Side-chain swaps in a minibinder against a Zobellia response regulator

The target was a response regulator from a Zobellia two-component system, or possibly one domain of it.

Target sequence: MTTKVLIVEDNLIIQMFIEHIITNVGSTHVKTADNGEDALYIIESYMPDVVLLDIGLSGTLNGIETATFIKEKYKIPFVYITGSSDLGTLESARKTGPIHILKKPIDEYELTSEFEIIRQKLYESKFESSK

Starting 94-residue minibinder: GPKIKVDASEKDGIATITVKIGDDVVELTADVSSPIPRRTLFKISDSIAALVVYEGGDLIVDVSVKGSKEVKTLRSPDHQLVADQLGEVLRRYL

Predicted starting complex, target first:
């Protein structure tokens, strides 16, 4: 069973690192978007199982606004990607209902482990819905 | 722009590049004692990220800025040289 992931991140190193690791975990398909507007466009046809988005996303839609739109319109679970310096926004972010939060700094082994936790949460959510 | 100071140090098998941007301090670290390289993602500022690894005797720092399609790779066995080069990159963007 292939997990479809959309990564919404406007920093190339962050985007590439996360994409590379999630791809290498296996049983995944990954697409990327550099901003919230492109993410919404991609979602219309790609229909990801989960969206990973940078809490500090810049542009017309910030990360929290983008996540809220994705959840309310498409009902797709989402995960925030956050840095340690984002503590002031973390409480607001948690209230929007992400299924998981990925915290930086993070190495490739930690990211692999965190993604398996995300997959388990997606499985549990799907099982609960099917009852 | 903000005053930028970047220095390298090493203690207990951990190489550290300390980045000071105005009053803010960020530490980029790599385990130089491990035979298995581990790439670690750091946020230097709201717009700048780095991927750090120690591999083959070199400290390697890949740096990118939000919105850019370019990655700058800084690589040397001389950790202070990597720090100096990172400082030059940061002064360009900050």
């Amino acid at each position: 069973m292939t997990t479809k992931v959309l990564i919404v991140e406007d920093n190339l190193i962050i985007q590439m690192f996360i994409e590379h690791i999630i791809t290498n975990v296996g049983s995944t398909h990954v697409k990327t978007a550099d901003n919230g507007e492109d993410a919404l466009y991609i979602i219309e046809s790609y229909m990801p199982d989960v969206v990973l988005l940078d809490i500090g996303l810049s542009g017309t839609l910030n990360g929290i606004e983008t996540a809220t739109f994705i959840k309310e319109k498409y009902k797709i679970p989402f995960v925030y990607i956050t840095g340690s310096s984002d503590l002031g926004t973390l409480e607001s972010a948690r209230k929007t209902g992400p299924i998981h939060i990925l915290k930086k700094p993070i190495d490739e082994y930690e990211l692999t482990s965190e993604f398996e936790i995300i997959r388990q949460k997606l499985y549990e959510s799907k099982f609960e819905s099917s009852k | 722009g903000p005053k930028i100071k970047v220095d390298a140090s090493e203690k207990d098998g951990i190489a550290t590049i300390t980045v000071k941007i105005g009053d803010d301090v960020v530490e980029l670290t790599a385990d130089v004692s491990s035979p298995i390289p581990r790439r670690t993602l750091f946020k230097i500022s709201d717009s700048i990220a780095a991927l750090v690894v120690y591999e083959g005797g070199d400290l390697i720092v890949d740096v990118s800025v939000k919105g850019s399609k370019e990655v700058k790779t800084l690589r040397s066995p001389d950790h202070q040289l990597v720090a100096d080069q990172l400082g030059e990159v940061l002064r360009r963007y900050l």

The site on the target combined hydrophobic helix residues (Leu12, Ile13, Ile14 and Phe17) with a loop running from Lys104 to Asp107 and the helical Glu108 and Tyr109 beyond it. The target's loop residues Asp10, Asn11, Gly56 and Ser58 supplied further polar groups. All structures and outcomes here were computed, and none was measured. The starting sequence served as the first working design.

1. A50D placed a carboxylate on binder strand 5, where Ala50 only grazed the target's Ile13. The swap was predicted to be harmless but no help, and was not kept. Asp50 made the same marginal contact, which suggested that the position contributed little to the interface.

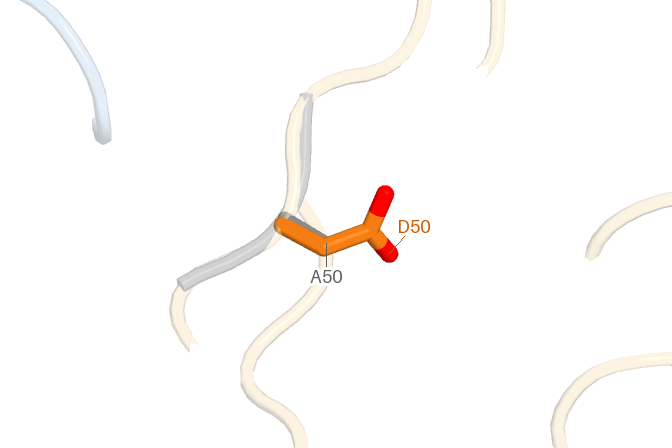
Close-up of A50D, in the scheme of gray for the old side chain, orange for the new and blue for target residues, none of which lay near enough to draw here. In every panel, a dashed line is a polar contact in that particular model; a bond that most other predictions lack is treated as absent in the text.

2. L41F/L51I changed two binder leucines. Leu41, on strand 4, sat against the target's Ile14, Phe17, Lys104 and Ile106 and shared a backbone hydrogen bond with Ile106; Leu51, on strand 5, met target Phe17. The pair was expected to reduce affinity sharply. No reliable bound arrangement emerged, perhaps because the new shapes fitted poorly, though this variant could not separate their effects.

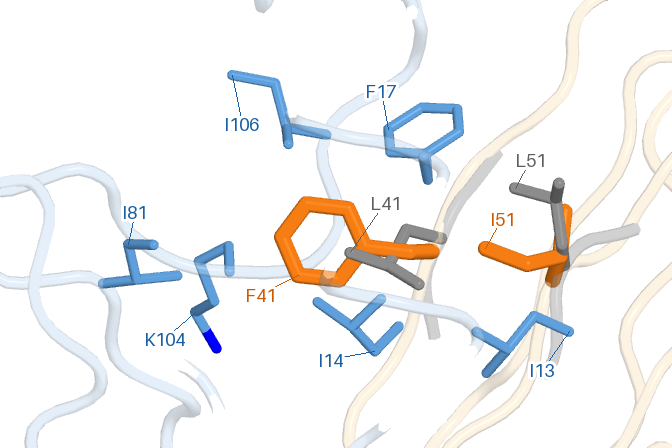
L41F/L51I with target Ile13, Ile14, Phe17, Lys104 and Ile106.

3. K43R altered a strand 4 lysine that brushed the target's Lys104. It was expected to enhance affinity and entered the working design. Arg43 formed a salt bridge with target Asp54 and lay against Lys104 despite their like charges, while binder Arg38 gained packing with target Asp107. The reach of the guanidinium group probably allowed the new bridge.

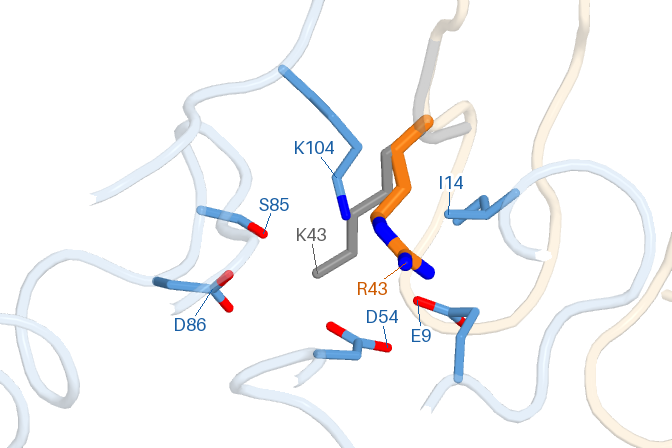
K43R with target Glu9, Ile14, Asp54 and Lys104.

4. L41F alone replaced the leucine nestled among the target's Ile14, Phe17, Lys104 and Ile106. This was predicted to be very harmful. The binder could no longer be placed with confidence, suggesting that a rigid aromatic ring was too bulky here. This swap could by itself have accounted for the result of variant 2.

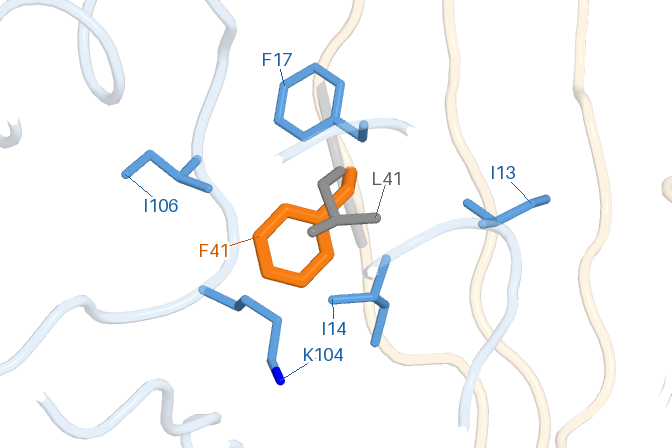
L41F laid onto the earlier design's pose, with target Ile14, Phe17, Lys104 and Ile106.

5. T40I/S64A removed two binder hydroxyls. Thr40, on strand 4, touched target Ile106 and Asp107; Ser64, on strand 6, hydrogen-bonded to target Asn11 and the Ile13 backbone. Together the swaps were expected to hurt greatly. Ile40 touched only Asp107, Ala64 kept just its backbone bond to Asn11 and its packing against Ile13, and binder Arg39 lost a backbone hydrogen bond to target Glu108. Either hydroxyl might have mattered.

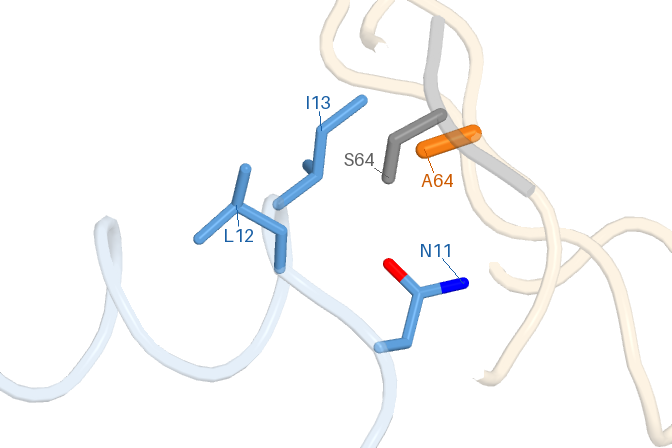
S64A with target Asn11, Leu12 and Ile13.

6. R38H/L41F paired the phenylalanine swap at the hydrophobic patch with a change to binder loop residue Arg38, which formed a salt bridge with target Asp107 and leaned on Tyr109. The variant was expected to reduce affinity severely, and it yielded no dependable complex. Since L41F had done that alone, the effect of His38 remained unknown.

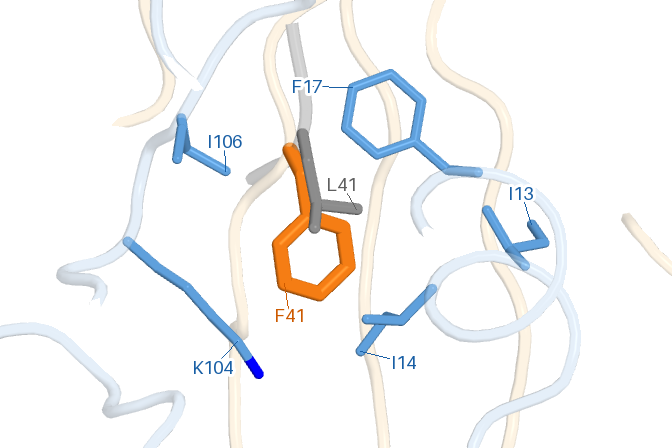
L41F with target Ile13, Ile14, Phe17, Lys104 and Ile106.

7. T40H put an imidazole on strand 4, where threonine had rested against the target's Ile106 and Asp107. It was predicted to be highly harmful. The binding geometry became uncertain, possibly because the ring could not fit where the strand ran close to the target loop.

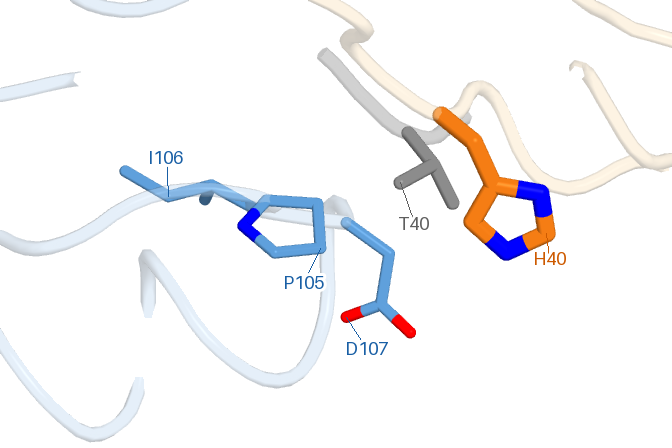
T40H with target Pro105, Ile106 and Asp107.

8. E70G removed a binder loop side chain that only skimmed the target's Leu12. The swap was expected to hurt badly. Gly70 had no lasting target contact, and hydrogen bonds disappeared between binder Ser64 and target Ile13 and between binder Gly67 and target Asp10. Glycine may have loosened the loop that positioned those binder residues.

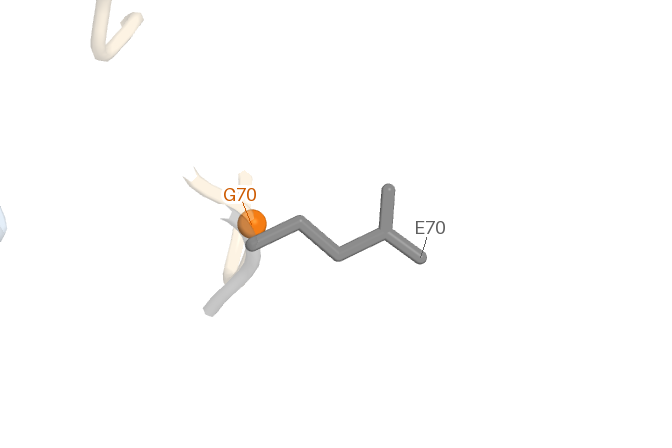
E70G, with no target residue near enough to draw.

9. A49I enlarged a strand 5 residue whose methyl group met the target's Ile14. It was expected to reduce affinity greatly. No trustworthy placement of the binder remained, and the likeliest reason was that a branched side chain crowded the target helix.

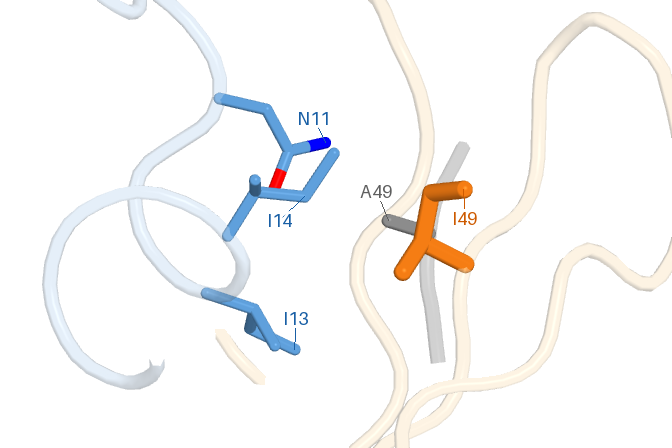
A49I with target Asn11, Ile13 and Ile14.

10. A49E exchanged the same alanine, beside target Ile14, for an acid. This was predicted to be harmful, though less so than isoleucine. Glu49 traded the Ile14 contact for a salt bridge with target Lys104, but approached the target's acidic Glu9 and Asp54, and binder Ser64 and Lys66 lost contacts. Flexibility perhaps let glutamate fit, at the cost of repulsion and poorer packing.

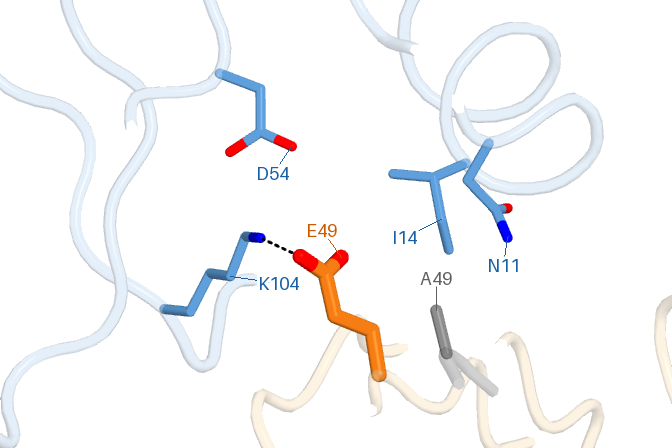
A49E with target Asn11, Ile14, Asp54 and Lys104.

11. L51Y introduced an aromatic ring on strand 5, where leucine lay against the target's Phe17. The change was expected to hurt severely. The complex could not be modelled with confidence, which suggested too little room beside Phe17 for a longer side chain with a polar tip.

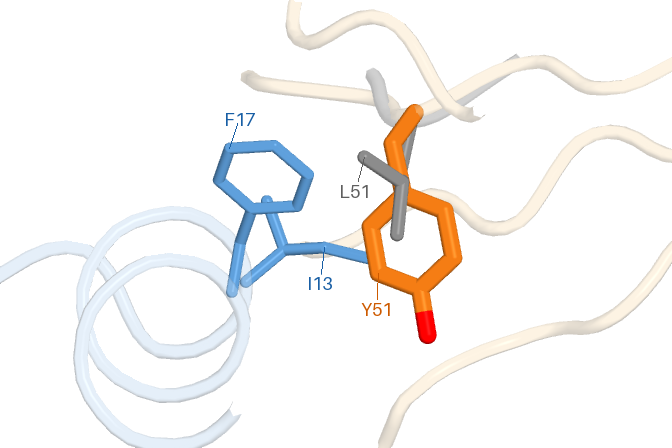
L51Y with target Ile13 and Phe17.

12. G67Y added a large side chain to a binder loop glycine whose backbone bonded to that of target Asp10. Predicted affinity stayed about level, and the working design kept glycine. Tyr67 hydrogen-bonded to target Ser58 instead, so the new interaction may have offset the lost one.

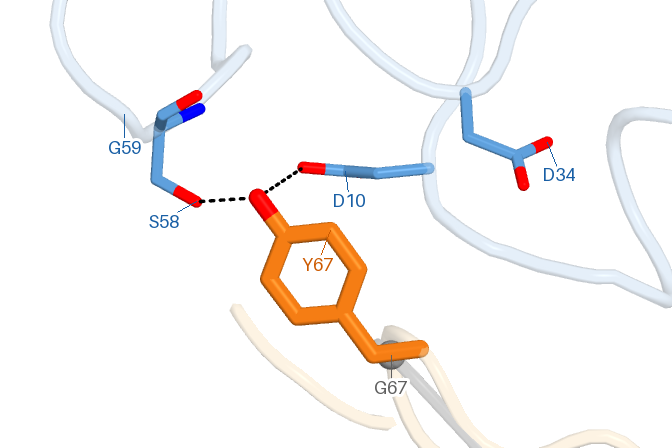
G67Y with target Asp10, Asp34, Ser58 and Gly59.

13. F42I replaced the strand 4 ring that rested on the target's Pro105. It was predicted to be very harmful. Ile42 still touched Pro105, so the contacts alone did not explain the loss. A flat aromatic face often suits a proline ring, and isoleucine may have been a poor substitute.

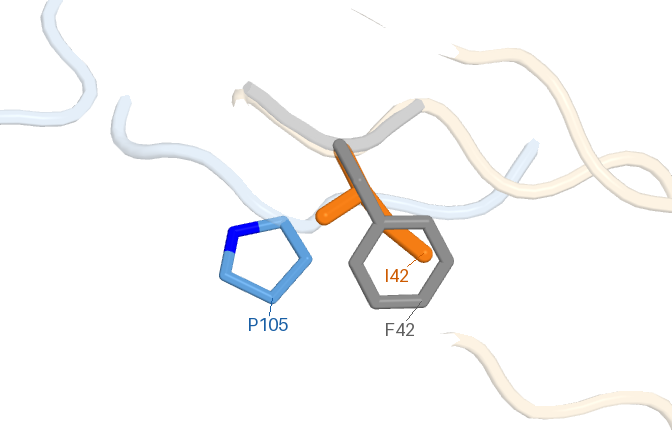
F42I with target Pro105.

14. T40I, now alone, changed the threonine next to target Ile106 and Asp107. The swap was expected to reduce affinity steeply. Ile40 lost Ile106, binder Arg38 lost its packing with Asp107, and binder Arg39 lost a backbone hydrogen bond to target Glu108. Taken with T40H, this implied a need for a small, perhaps polar residue, and left the cost of S64A unresolved.

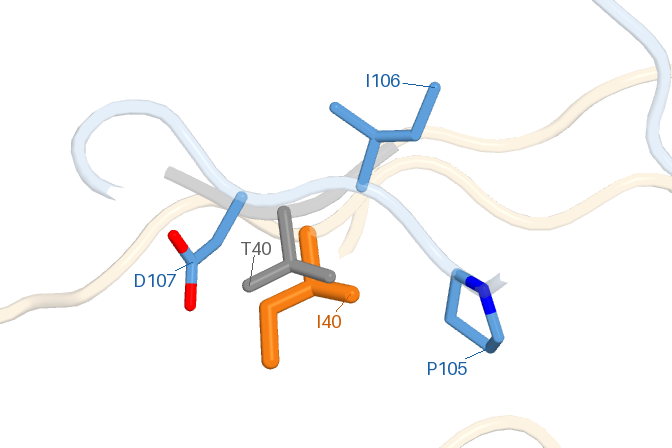
T40I with target Pro105, Ile106 and Asp107.

15. L41I moved the branch point of the side chain lying among target Ile14, Phe17, Lys104 and Ile106. It was expected to hurt a great deal. Ile41 kept the backbone bond to Ile106 but shifted its packing from that residue to target Ile13. Binder Arg43 gained a salt bridge with target Glu9, while Arg38 and Arg39 lost the same contacts as in variant 14. Leucine's shape appeared to matter beyond its hydrophobicity.

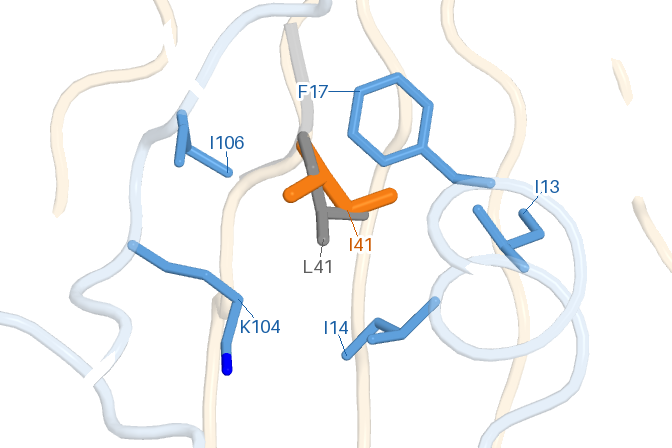
L41I with target Ile13, Ile14, Phe17, Lys104 and Ile106.

16. I36T made a binder loop residue smaller and more polar where it lightly touched the target's Tyr109. This was predicted to be strongly harmful. Thr36 still grazed Tyr109, but binder Arg38 lost packing with target Asp107, and Arg39 lost a backbone hydrogen bond to target Glu108. Isoleucine may have braced the loop carrying both arginines.

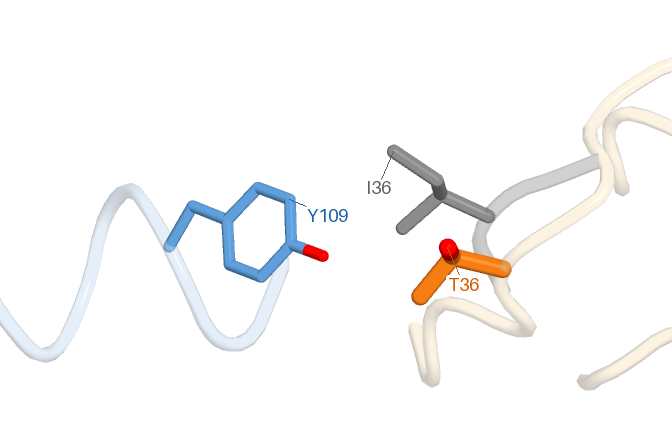
I36T with target Tyr109.

17. F42Y/R43Q changed neighbors on strand 4: Phe42 lay on target Pro105, and Arg43 bridged to target Asp54 while close to the positive Lys104. The pair was expected to enhance affinity greatly and was carried into the working design. Tyr42 stayed on Pro105, and Gln43 gave up the bridge but both touched and hydrogen-bonded to Lys104. Relief of charge repulsion with the ring preserved was a plausible reason, although neither swap was tried alone.

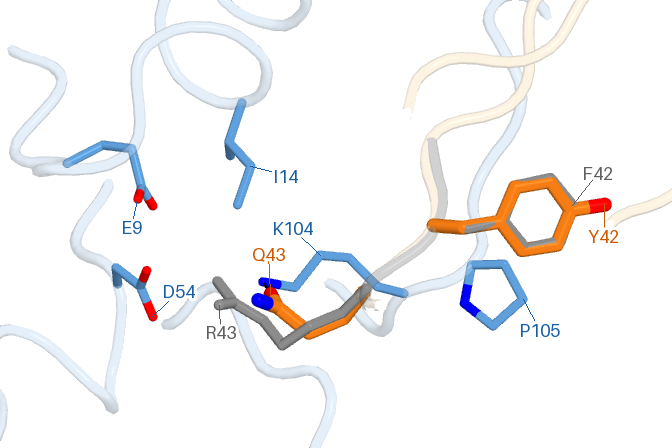
F42Y/R43Q with target Glu9, Ile14, Asp54, Lys104 and Pro105.

18. R92E reversed a charge on binder helix 1, at a position without persistent target contact. It was predicted to be harmless, with no real gain, and was not retained. Glu92 likewise stayed off the interface, probably explaining the result, although binder Arg39 gained packing with target Glu108 and binder Ser47 a backbone hydrogen bond to target Asn11.

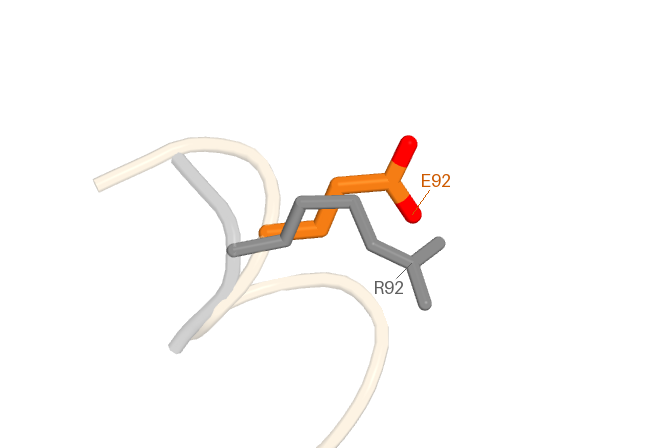
R92E, with no target residue close enough to show.

19. K20T shortened a strand 2 residue that did not consistently reach the target. Affinity was expected to remain much the same, and the working design stood. Thr20 also made no regular contact, and added packing between binder Arg39 and target Glu108 apparently counted for little.

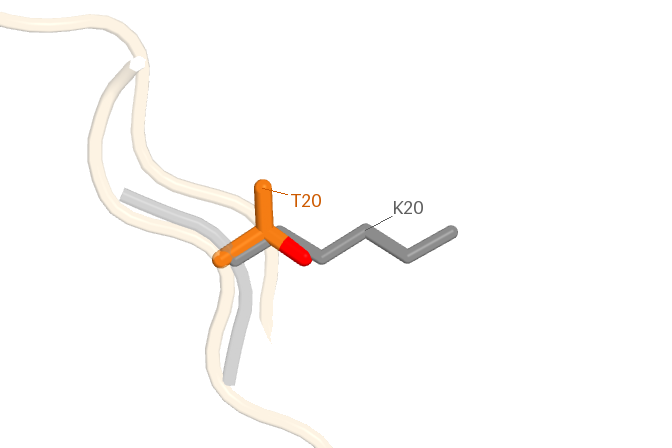
K20T, with no target residue within drawing range.

The best design overall was variant 17, which differed from the start by F42Y/K43Q. It was predicted to bind far better than the starting design, through a confidently modelled interface.

Final sequence: GPKIKVDASEKDGIATITVKIGDDVVELTADVSSPIPRRTLYQISDSIAALVVYEGGDLIVDVSVKGSKEVKTLRSPDHQLVADQLGEVLRRYL

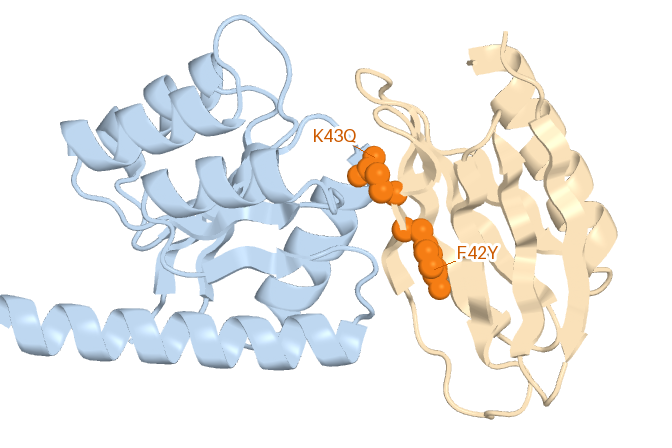
The whole final complex, with the target pale blue, the binder pale orange and the side chains that differ from the start as orange spheres.

For this target, the predictions favored a binder whose strand 4 and preceding loop ran along target residues Lys104 to Glu108, held by backbone hydrogen bonds. On that strand they favored a small threonine at 40, leucine at 41 for the hydrophobic patch, and an aromatic ring at 42 against target Pro105. At 43, arginine was preferred to lysine, and a neutral glutamine bonded to target Lys104 did best when accompanied by Tyr42. Binder Ala49 and Leu51 suited the target's Ile14 and Phe17, binder Arg38 and Arg39 paired with the target's Asp107 and Glu108, and binder Ser64 to Val71 covered target Asp10 to Ile13.

The predictions disfavored added bulk or altered branching at binder positions 40, 41 and 49, an acid at 49, tyrosine at 51 and loss of the ring at 42. They also favored keeping binder Ile36 and Glu70, which hardly met the target but may have supported the loops that did. The swaps tried at binder positions 20, 50, 67 and 92 made little predicted difference.